# Designing a minibinder against a Polaribacter TonB C-terminal domain-containing protein

The target is a TonB C-terminal domain-containing protein from Polaribacter.

Target sequence: MNRTFFVFFLVFTNVVFSQEQIKSFNLSELDELPIFHQFEIPKSQKNNILLFQAKLQQFFITNIDSKSLIYFNEQPSYALHLKTTFDGSIKINNLSEFTNIQKEALEKVLEKLNIKKGAQKNGQVVSVEFSIPLQIKFTEIKTIK

Starting binder sequence: MKFAIIVYPEGENNFEIGLYREEGGKVALILPNLSKEELDIVLKFFKSEDPDIPIYYEDDDDD

The two are predicted to dock like this:
Amino acid sequence: MNRTFFVFFLVFTNVVFSQEQIKSFNLSELDELPIFHQFEIPKSQKNNILLFQAKLQQFFITNIDSKSLIYFNEQPSYALHLKTTFDGSIKINNLSEFTNIQKEALEKVLEKLNIKKGAQKNGQVVSVEFSIPLQIKFTEIKTIK
Amino acid sequence: MKFAIIVYPEGENNFEIGLYREEGGKVALILPNLSKEELDIVLKFFKSEDPDIPIYYEDDDDD
């Protein structure tokens, strides 16, 4: 009898806990930003959200296959809607807005990005959703020599 | 992979930063609509990670 109630209570509490962890936070709501093996913004860094977005954009631009860059030149900007989950996975929520060639290129970049420590709120690892612009333009730079 | 930064003045207190990928000869613009204060913060941060990163201005300012 008592063991049956205890098991039911544990199952119920797990369901409630799972629902709270499914809620996604904004970057501004976090106590700690996600930390990737590839880069991190120190917790004490001023304007850390701005720098986090800049570094993540740098990561995408750096790691997009150079042969694929031309397929991102049809619009002035693309929005990437990203989600990091409490279980340590990363995904692009709006892949359906991209062509198949663009999806493949973006997914290959995501394979190179690994969460070291998930985003935190109130001492708990949480899911985070945010958007970054992806702008790829071809330009000429004056030679400085 | 080497990077350079291009700063694009877009108006009063409005800047945009682009990254230059030396490999492939291509540039991606990554941060639009920065104030001067935000620009300085971003540039300082990239410089702290790579002290030798070249920074160019669209108007060919060699400052």

All structures and binding effects described here are computed predictions, and none has been measured.

1. What impact do I30L, V42L and E58R have on the starting binder? Predicted binding strength increases greatly. In binder strand 3, Ile30 offered a backbone hydrogen bond to target Gln57; Leu30 pairs with the backbone of target Gln135 and lies against Gln135 and Lys137. Helix residue 42 still touches target Leu50. In a binder loop, Arg58 hydrogen-bonds to target Thr139 and the Glu140 backbone, where glutamate had no lasting contact. No substitution can be credited alone, and all three enter the working design.

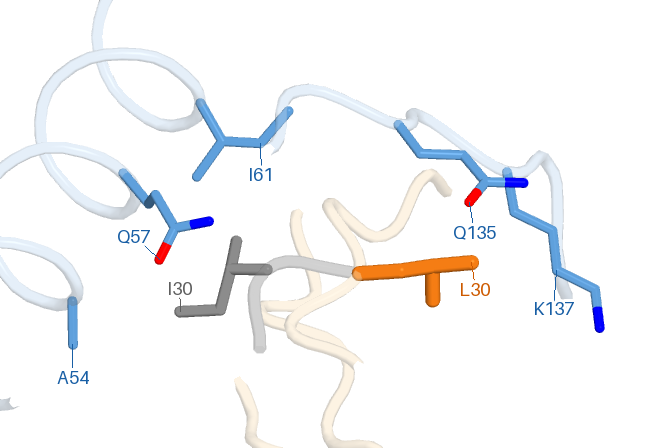
I30L, with the old side chain gray, the new one orange, and target residues including Gln57, Gln135 and Lys137 blue. The close-ups each come from a single predicted structure, whose polar contacts are dashed; the text goes by what most predictions agree on, which may be fewer bonds.

2. Does the Y20D, A28Q, R58L mutant hold the target more tightly? Seemingly not; its predicted grip loosens sharply. Binder Tyr20, in strand 2, rested on target Thr139 and Ile141, which the small, charged aspartate no longer engages. Leu58 cannot make arginine's hydrogen bonds, while Gln28 keeps the backbone bond to target Lys137. The losses at binder positions 20 and 58 are plausible causes.

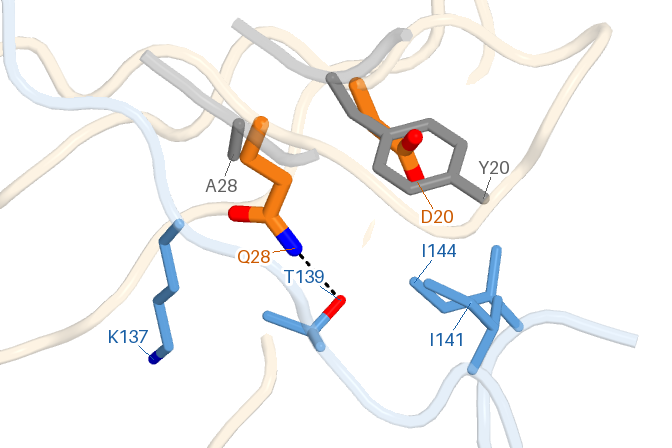
A28Q and Y20D near target Lys137, Thr139 and Ile141.

3. Would you expect E23Y, E38R and D63S to destabilise the complex? Yes, it is likely to be much less stable. Binder loop residue Glu23 only brushed target Ser66 and Leu69, and tyrosine finds no steady partner. Helix residue 38 still meets target Leu50, and residue 63 stays unengaged. Binder Leu19, Val27 and Leu31 lose contacts, but the edited sites themselves explain little.

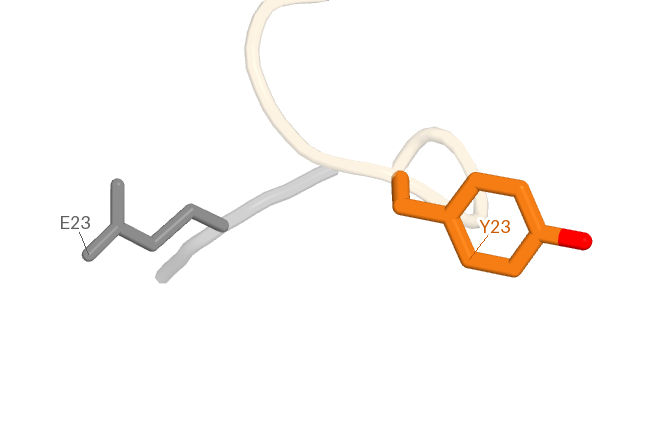
E23Y, with the old binder overlaid on the new pose and no target residue close enough to draw.

4. Does the L31E, E38L, R58I mutant bind more tightly or more loosely than the working design? Far more loosely, the prediction says. Binder Leu31, in strand 3, covered target Ala54 and Gln57; glutamate instead puts a charge beside hydrophobic target Leu50, which residue 38 still touches. Ile58 trades arginine's hydrogen bonds for contact with target Ile144. Either change could be costly.

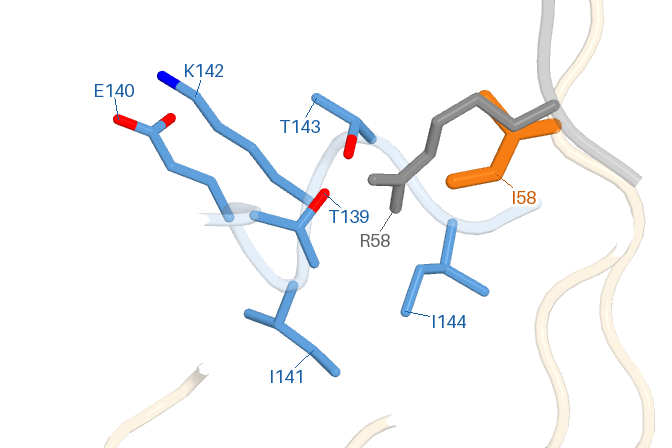
R58I beside target Thr139, Glu140 and Ile144.

5. How would you describe the impact of L19F on binding? Positive, most likely. In binder strand 2, leucine lay against target Gln57 and Gln58. Phenylalanine keeps both and also reaches Ala54, suggesting that a broad, nonpolar ring covers this face of the target helix better. The substitution joins the working design.

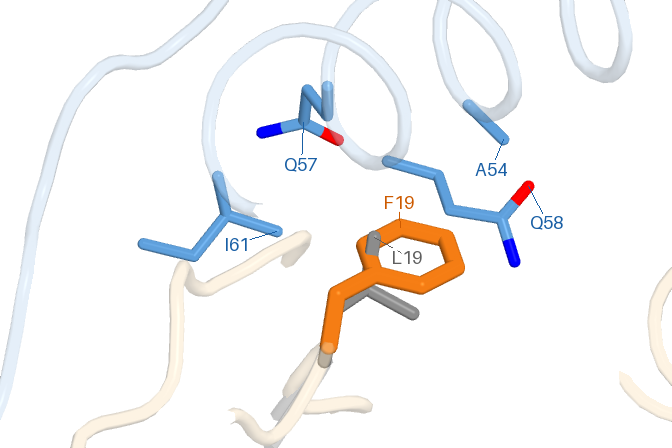
L19F against target Ala54, Gln57 and Gln58.

6. What does A28G do to binding strength? It is predicted to fall steeply. Binder residue 28, in strand 3, bonds to the backbone of target Lys137 both before and after, so the contacts offer little explanation. Glycine's flexibility may make the strand harder to hold in its pairing shape.

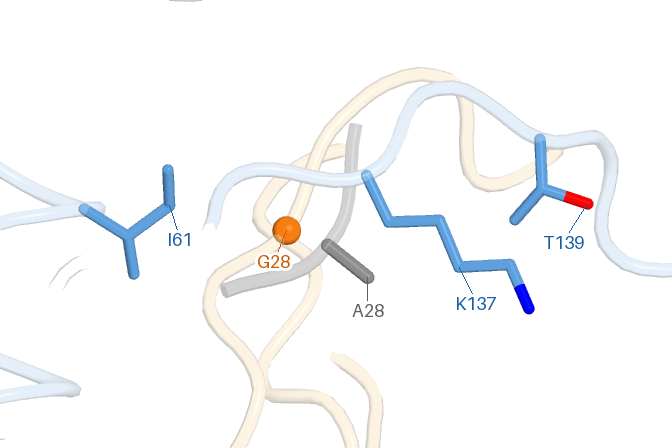
A28G near target Ile61, Lys137 and Thr139.

7. Does the G24A mutant hold on more tightly? Seemingly not; its modelled grip is much weaker. Gly24, in the loop joining binder strands 2 and 3, grazed target Ser66 and Leu69; alanine grazes only Leu69. Binder Lys26 loses its backbone bond to target Thr139, Val27 now pairs with target Lys137, and Phe19 leaves target Ala54 and Gln57. The turn may depend on backbone angles that glycine adopts most easily.

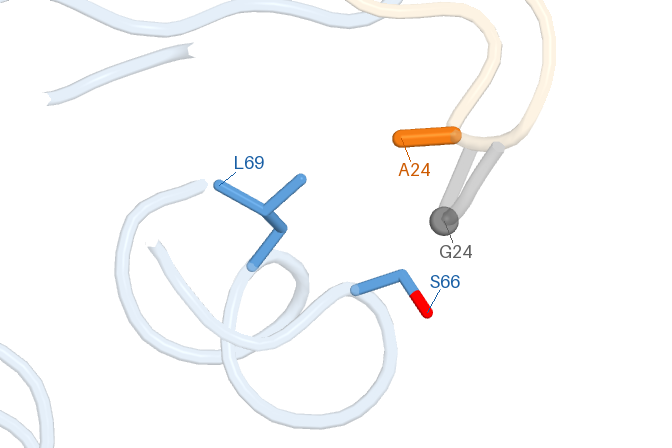
G24A beside target Ser66 and Leu69.

8. Would you expect G24A, K26A and A28G together to destabilise the complex? Yes, that is the prediction. Binder Ala24 remains at the fringe, while positions 26 and 28 give up their backbone bonds to target Thr139 and Lys137. Binder Gly25 and Val27 take these over, shifting the pairing by one residue, and Ala26 meets target Phe138. This alternative pairing may explain why the loss is milder than with G24A or A28G alone.

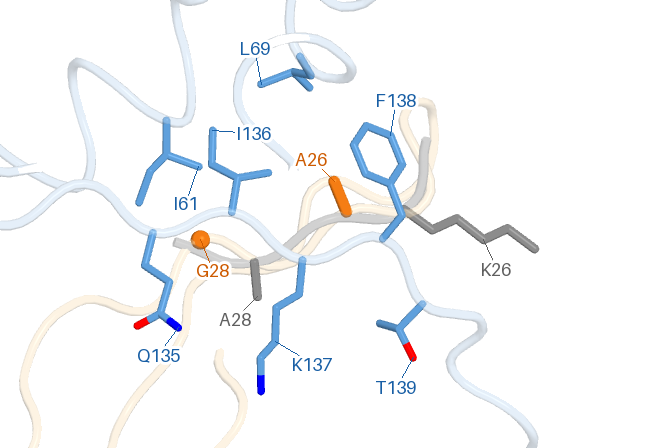
K26A and A28G along target Lys137, Phe138 and Thr139.

9. Does the V27K mutant bind more tightly or more loosely? Neither; it is predicted to bind about as well. Val27, in binder strand 3, nestled among target Ile61, Leu69, Ile136 and Phe138. Lysine keeps Leu69 and Ile136 and hydrogen-bonds to target Asn73 and the Phe72 backbone. Polar gains may offset the lost packing, and the working design retains valine.

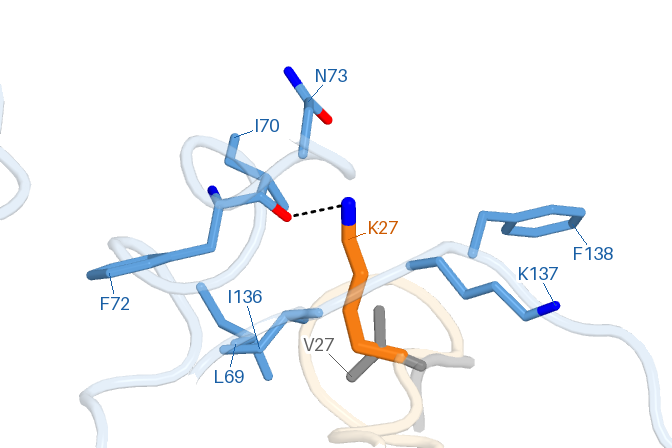
V27K among target Leu69, Phe72, Asn73 and Ile136.

10. How would you describe the impact of D59L on binding? Negligible, most likely. Binder Asp59, in the tail, had no steady partner, and leucine only skims target Lys145. A hydrophobic side chain probably gains little without a surface to bury itself against. Asp59 stays.

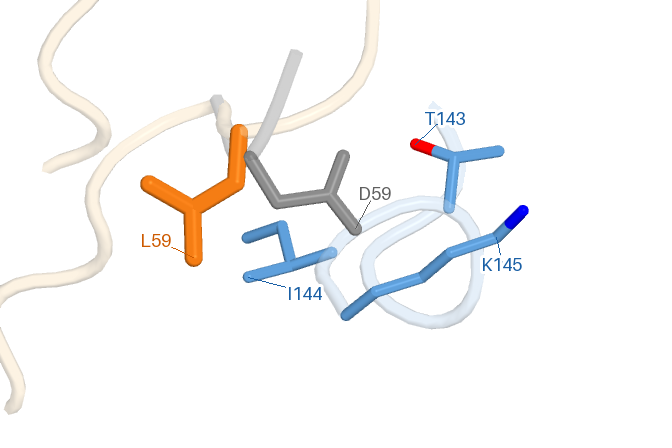
D59L near target Thr143, Ile144 and Lys145.

11. What effect does F45N have on binding strength? The predicted strength drops greatly. From the binder's helix, Phe45 spanned target Ile41, Gln45, Leu51 and Lys55; asparagine reaches only Leu51. A short, polar side chain apparently cannot replace the ring on this largely nonpolar patch.

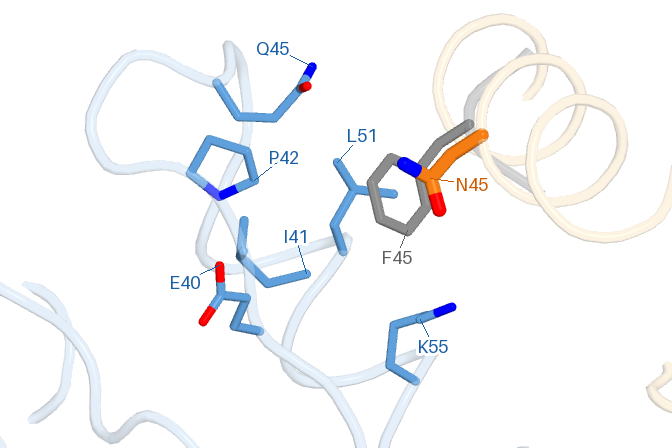
F45N facing target Ile41, Gln45, Leu51 and Lys55.

12. Does the F3V, Y20F, L29R mutant hold the target more tightly? Seemingly not; its predicted grip loosens. Binder Val3 keeps target Thr62 and adds Gln58, while Phe20 preserves tyrosine's contacts. In strand 3, binder Leu29 sat among target Gln57, Ile61, Leu134, Gln135 and Ile136. Arginine bonds to the Gln135 backbone but abandons that packing and brings its positive charge near target Lys137, making it the likeliest cause.

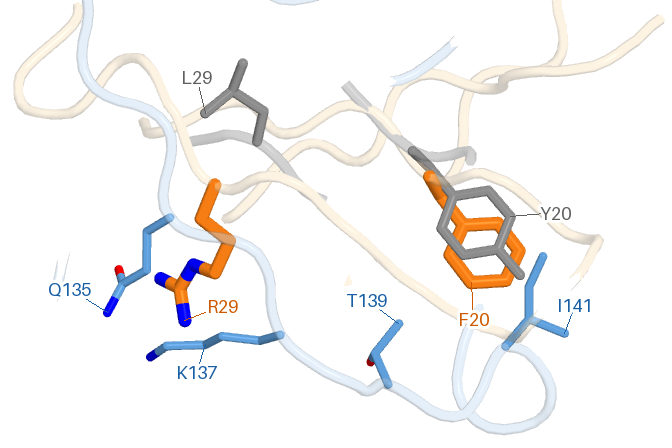
L29R and Y20F near target Gln135, Lys137, Thr139 and Ile141, with the old binder overlaid on the new pose.

13. Would you expect R21E, G24S and L29W to destabilise the complex? Yes, a large loss of stability is expected. Arg21, in binder strand 2, hydrogen-bonded to the backbones of target Ile61, Thr62 and Ile64. Glutamate cannot donate such bonds and loses steady contact. Ser24 replaces the turn's glycine, and binder Lys26 again loses its bond to target Thr139. Trp29 keeps most of leucine's partners and adds target Phe60, so its own effect is unclear.

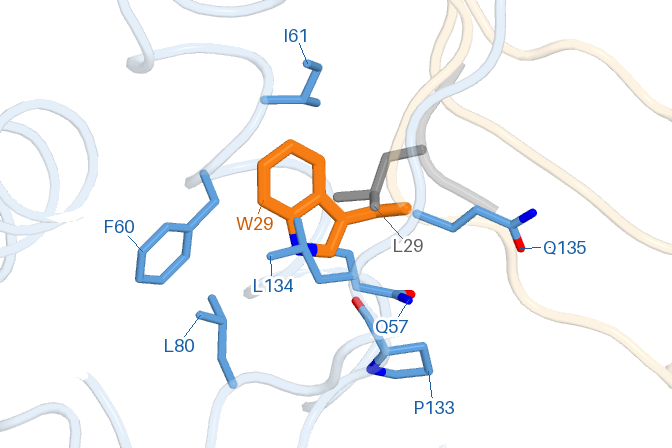
L29W among target Gln57, Phe60, Ile61 and Leu134.

14. Does the F19Y mutant bind more tightly or more loosely than the working design? More loosely, according to the prediction. Binder Tyr19 hydrogen-bonds to target Gln58 and touches Ile61 and Thr62, but leaves Ala54 and Gln57, which phenylalanine covered. The added hydroxyl seems to draw the ring away from its better seat.

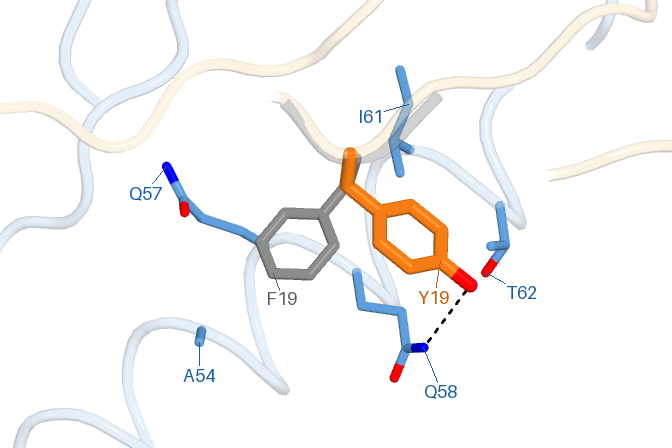
F19Y beside target Ala54, Gln57, Gln58, Ile61 and Thr62.

15. How would you describe the impact of K26A, A28G and I55V? Negative, most likely. Binder residue 55, in strand 4, has no steady target contact in either form. Positions 26 and 28 again lose their backbone bonds, Gly25 takes over target Thr139, and Phe19 leaves target Ala54 and Gln57. The pairing thus seems able to slip even with Gly24 intact.

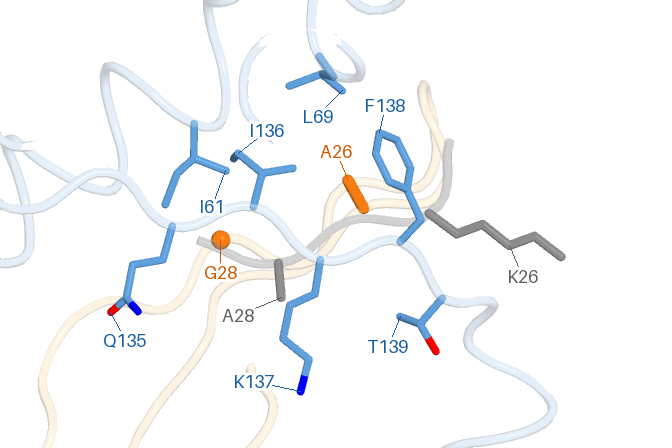
K26A and A28G near target Ile136, Lys137, Phe138 and Thr139.

16. What do V27K, A28G and I41A do to binding strength? It decreases greatly in the prediction. Binder Lys27 bonds to the backbones of target Leu69 and Phe72 but loses Ile61, and Gly28 stays paired with target Lys137. In the binder's helix, Ile41 leaned on target Lys46 and Asn47, whereas alanine hardly reaches the target. Since V27K alone is neutral and A28G alone very costly, the glycine could account for the loss.

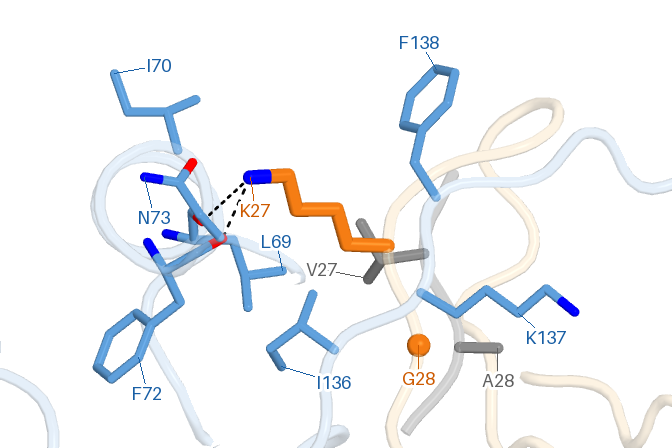
V27K and A28G near target Leu69, Phe72, Ile136 and Lys137.

17. Does the L31Y mutant hold on more tightly? Seemingly not; the computed grip slackens greatly. Binder Tyr31 gives up leucine's place on target Ala54 and Gln57 to touch Leu50 and Pro133 and hydrogen-bond to Gln53. Glutamate left the same spot, which suggests that it suits a moderately sized, nonpolar side chain.

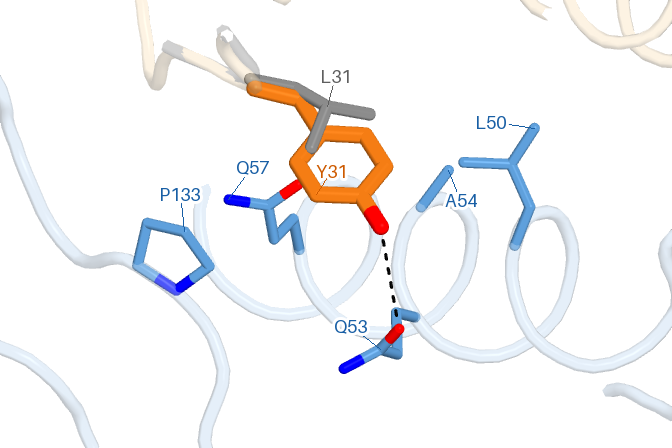
L31Y among target Leu50, Gln53, Ala54, Gln57 and Pro133.

18. Would you expect K26Y to destabilise the complex? Yes, it is predicted to do so severely. Binder loop residue Lys26 paired with the backbone of target Thr139; tyrosine only brushes Lys137, Phe138 and Thr139. Binder Tyr20, Val27 and Leu29 also lose some packing. The substitution probably disturbs how the loop leads into strand 3.

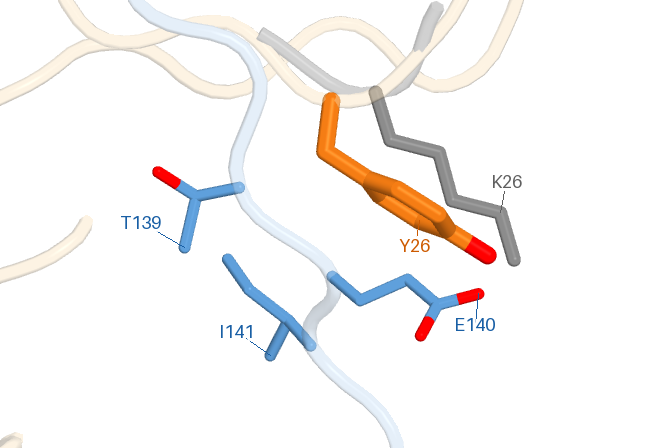
K26Y beside target Thr139, Glu140 and Ile141.

19. Does the G24V mutant bind more tightly or more loosely? Much more loosely, as modelled. Binder Val24 presses on target Ser66 and Leu69, which glycine only grazed. However, as with alanine here, binder Val27 pairs with target Lys137 and Phe19 leaves target Ala54 and Gln57. Extra local contact apparently cannot make up for an altered turn.

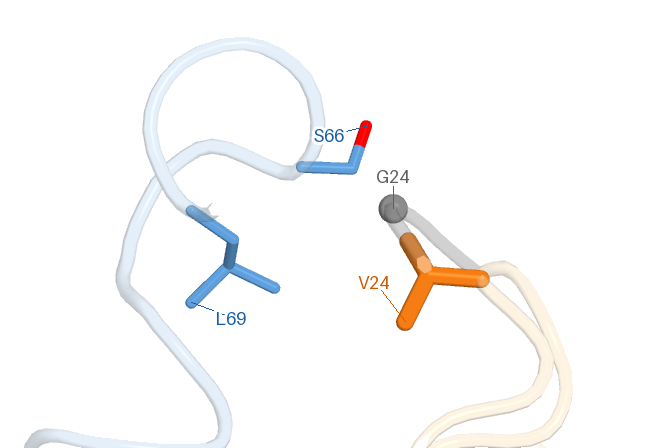
G24V against target Ser66 and Leu69.

The best design overall is mutant 5, carrying L19F, I30L, V42L and E58R. It is predicted to bind far better than the starting binder, and its interface is modelled with confidence.

Final binder sequence: MKFAIIVYPEGENNFEIGFYREEGGKVALLLPNLSKEELDILLKFFKSEDPDIPIYYRDDDDD

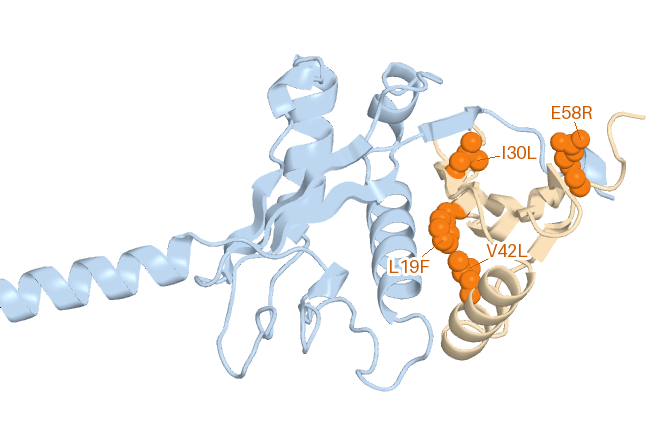
The final complex, with the target pale blue, the binder pale orange and side chains that differ from the start as orange spheres.

The predictions favor a binder strand that pairs with target Gln135, Lys137 and Thr139 through the backbones of Leu30, Ala28 and Lys26. That pairing appears to need glycine at binder position 24, alanine rather than glycine at 28, and lysine rather than tyrosine at 26.

Around it, they favor nonpolar binder side chains: Phe19 and Leu31 over target Ala54 and Gln57, Leu29 against target Ile61 and Ile136, and Phe45 across target Ile41, Leu51 and Lys55. Binder position 27 accepts valine or lysine. On evidence from combined substitutions only, a ring at binder position 20 and hydrogen-bond donors at Arg21 and Arg58 also seem worth keeping.

The changes to avoid are those predicted to loosen the complex: tyrosine at binder position 19 or 31, a small polar residue at 45, and probably a charge at 29 or 31. Here, a new hydrogen bond or contact does not appear to compensate for displaced packing or shifted strand pairing.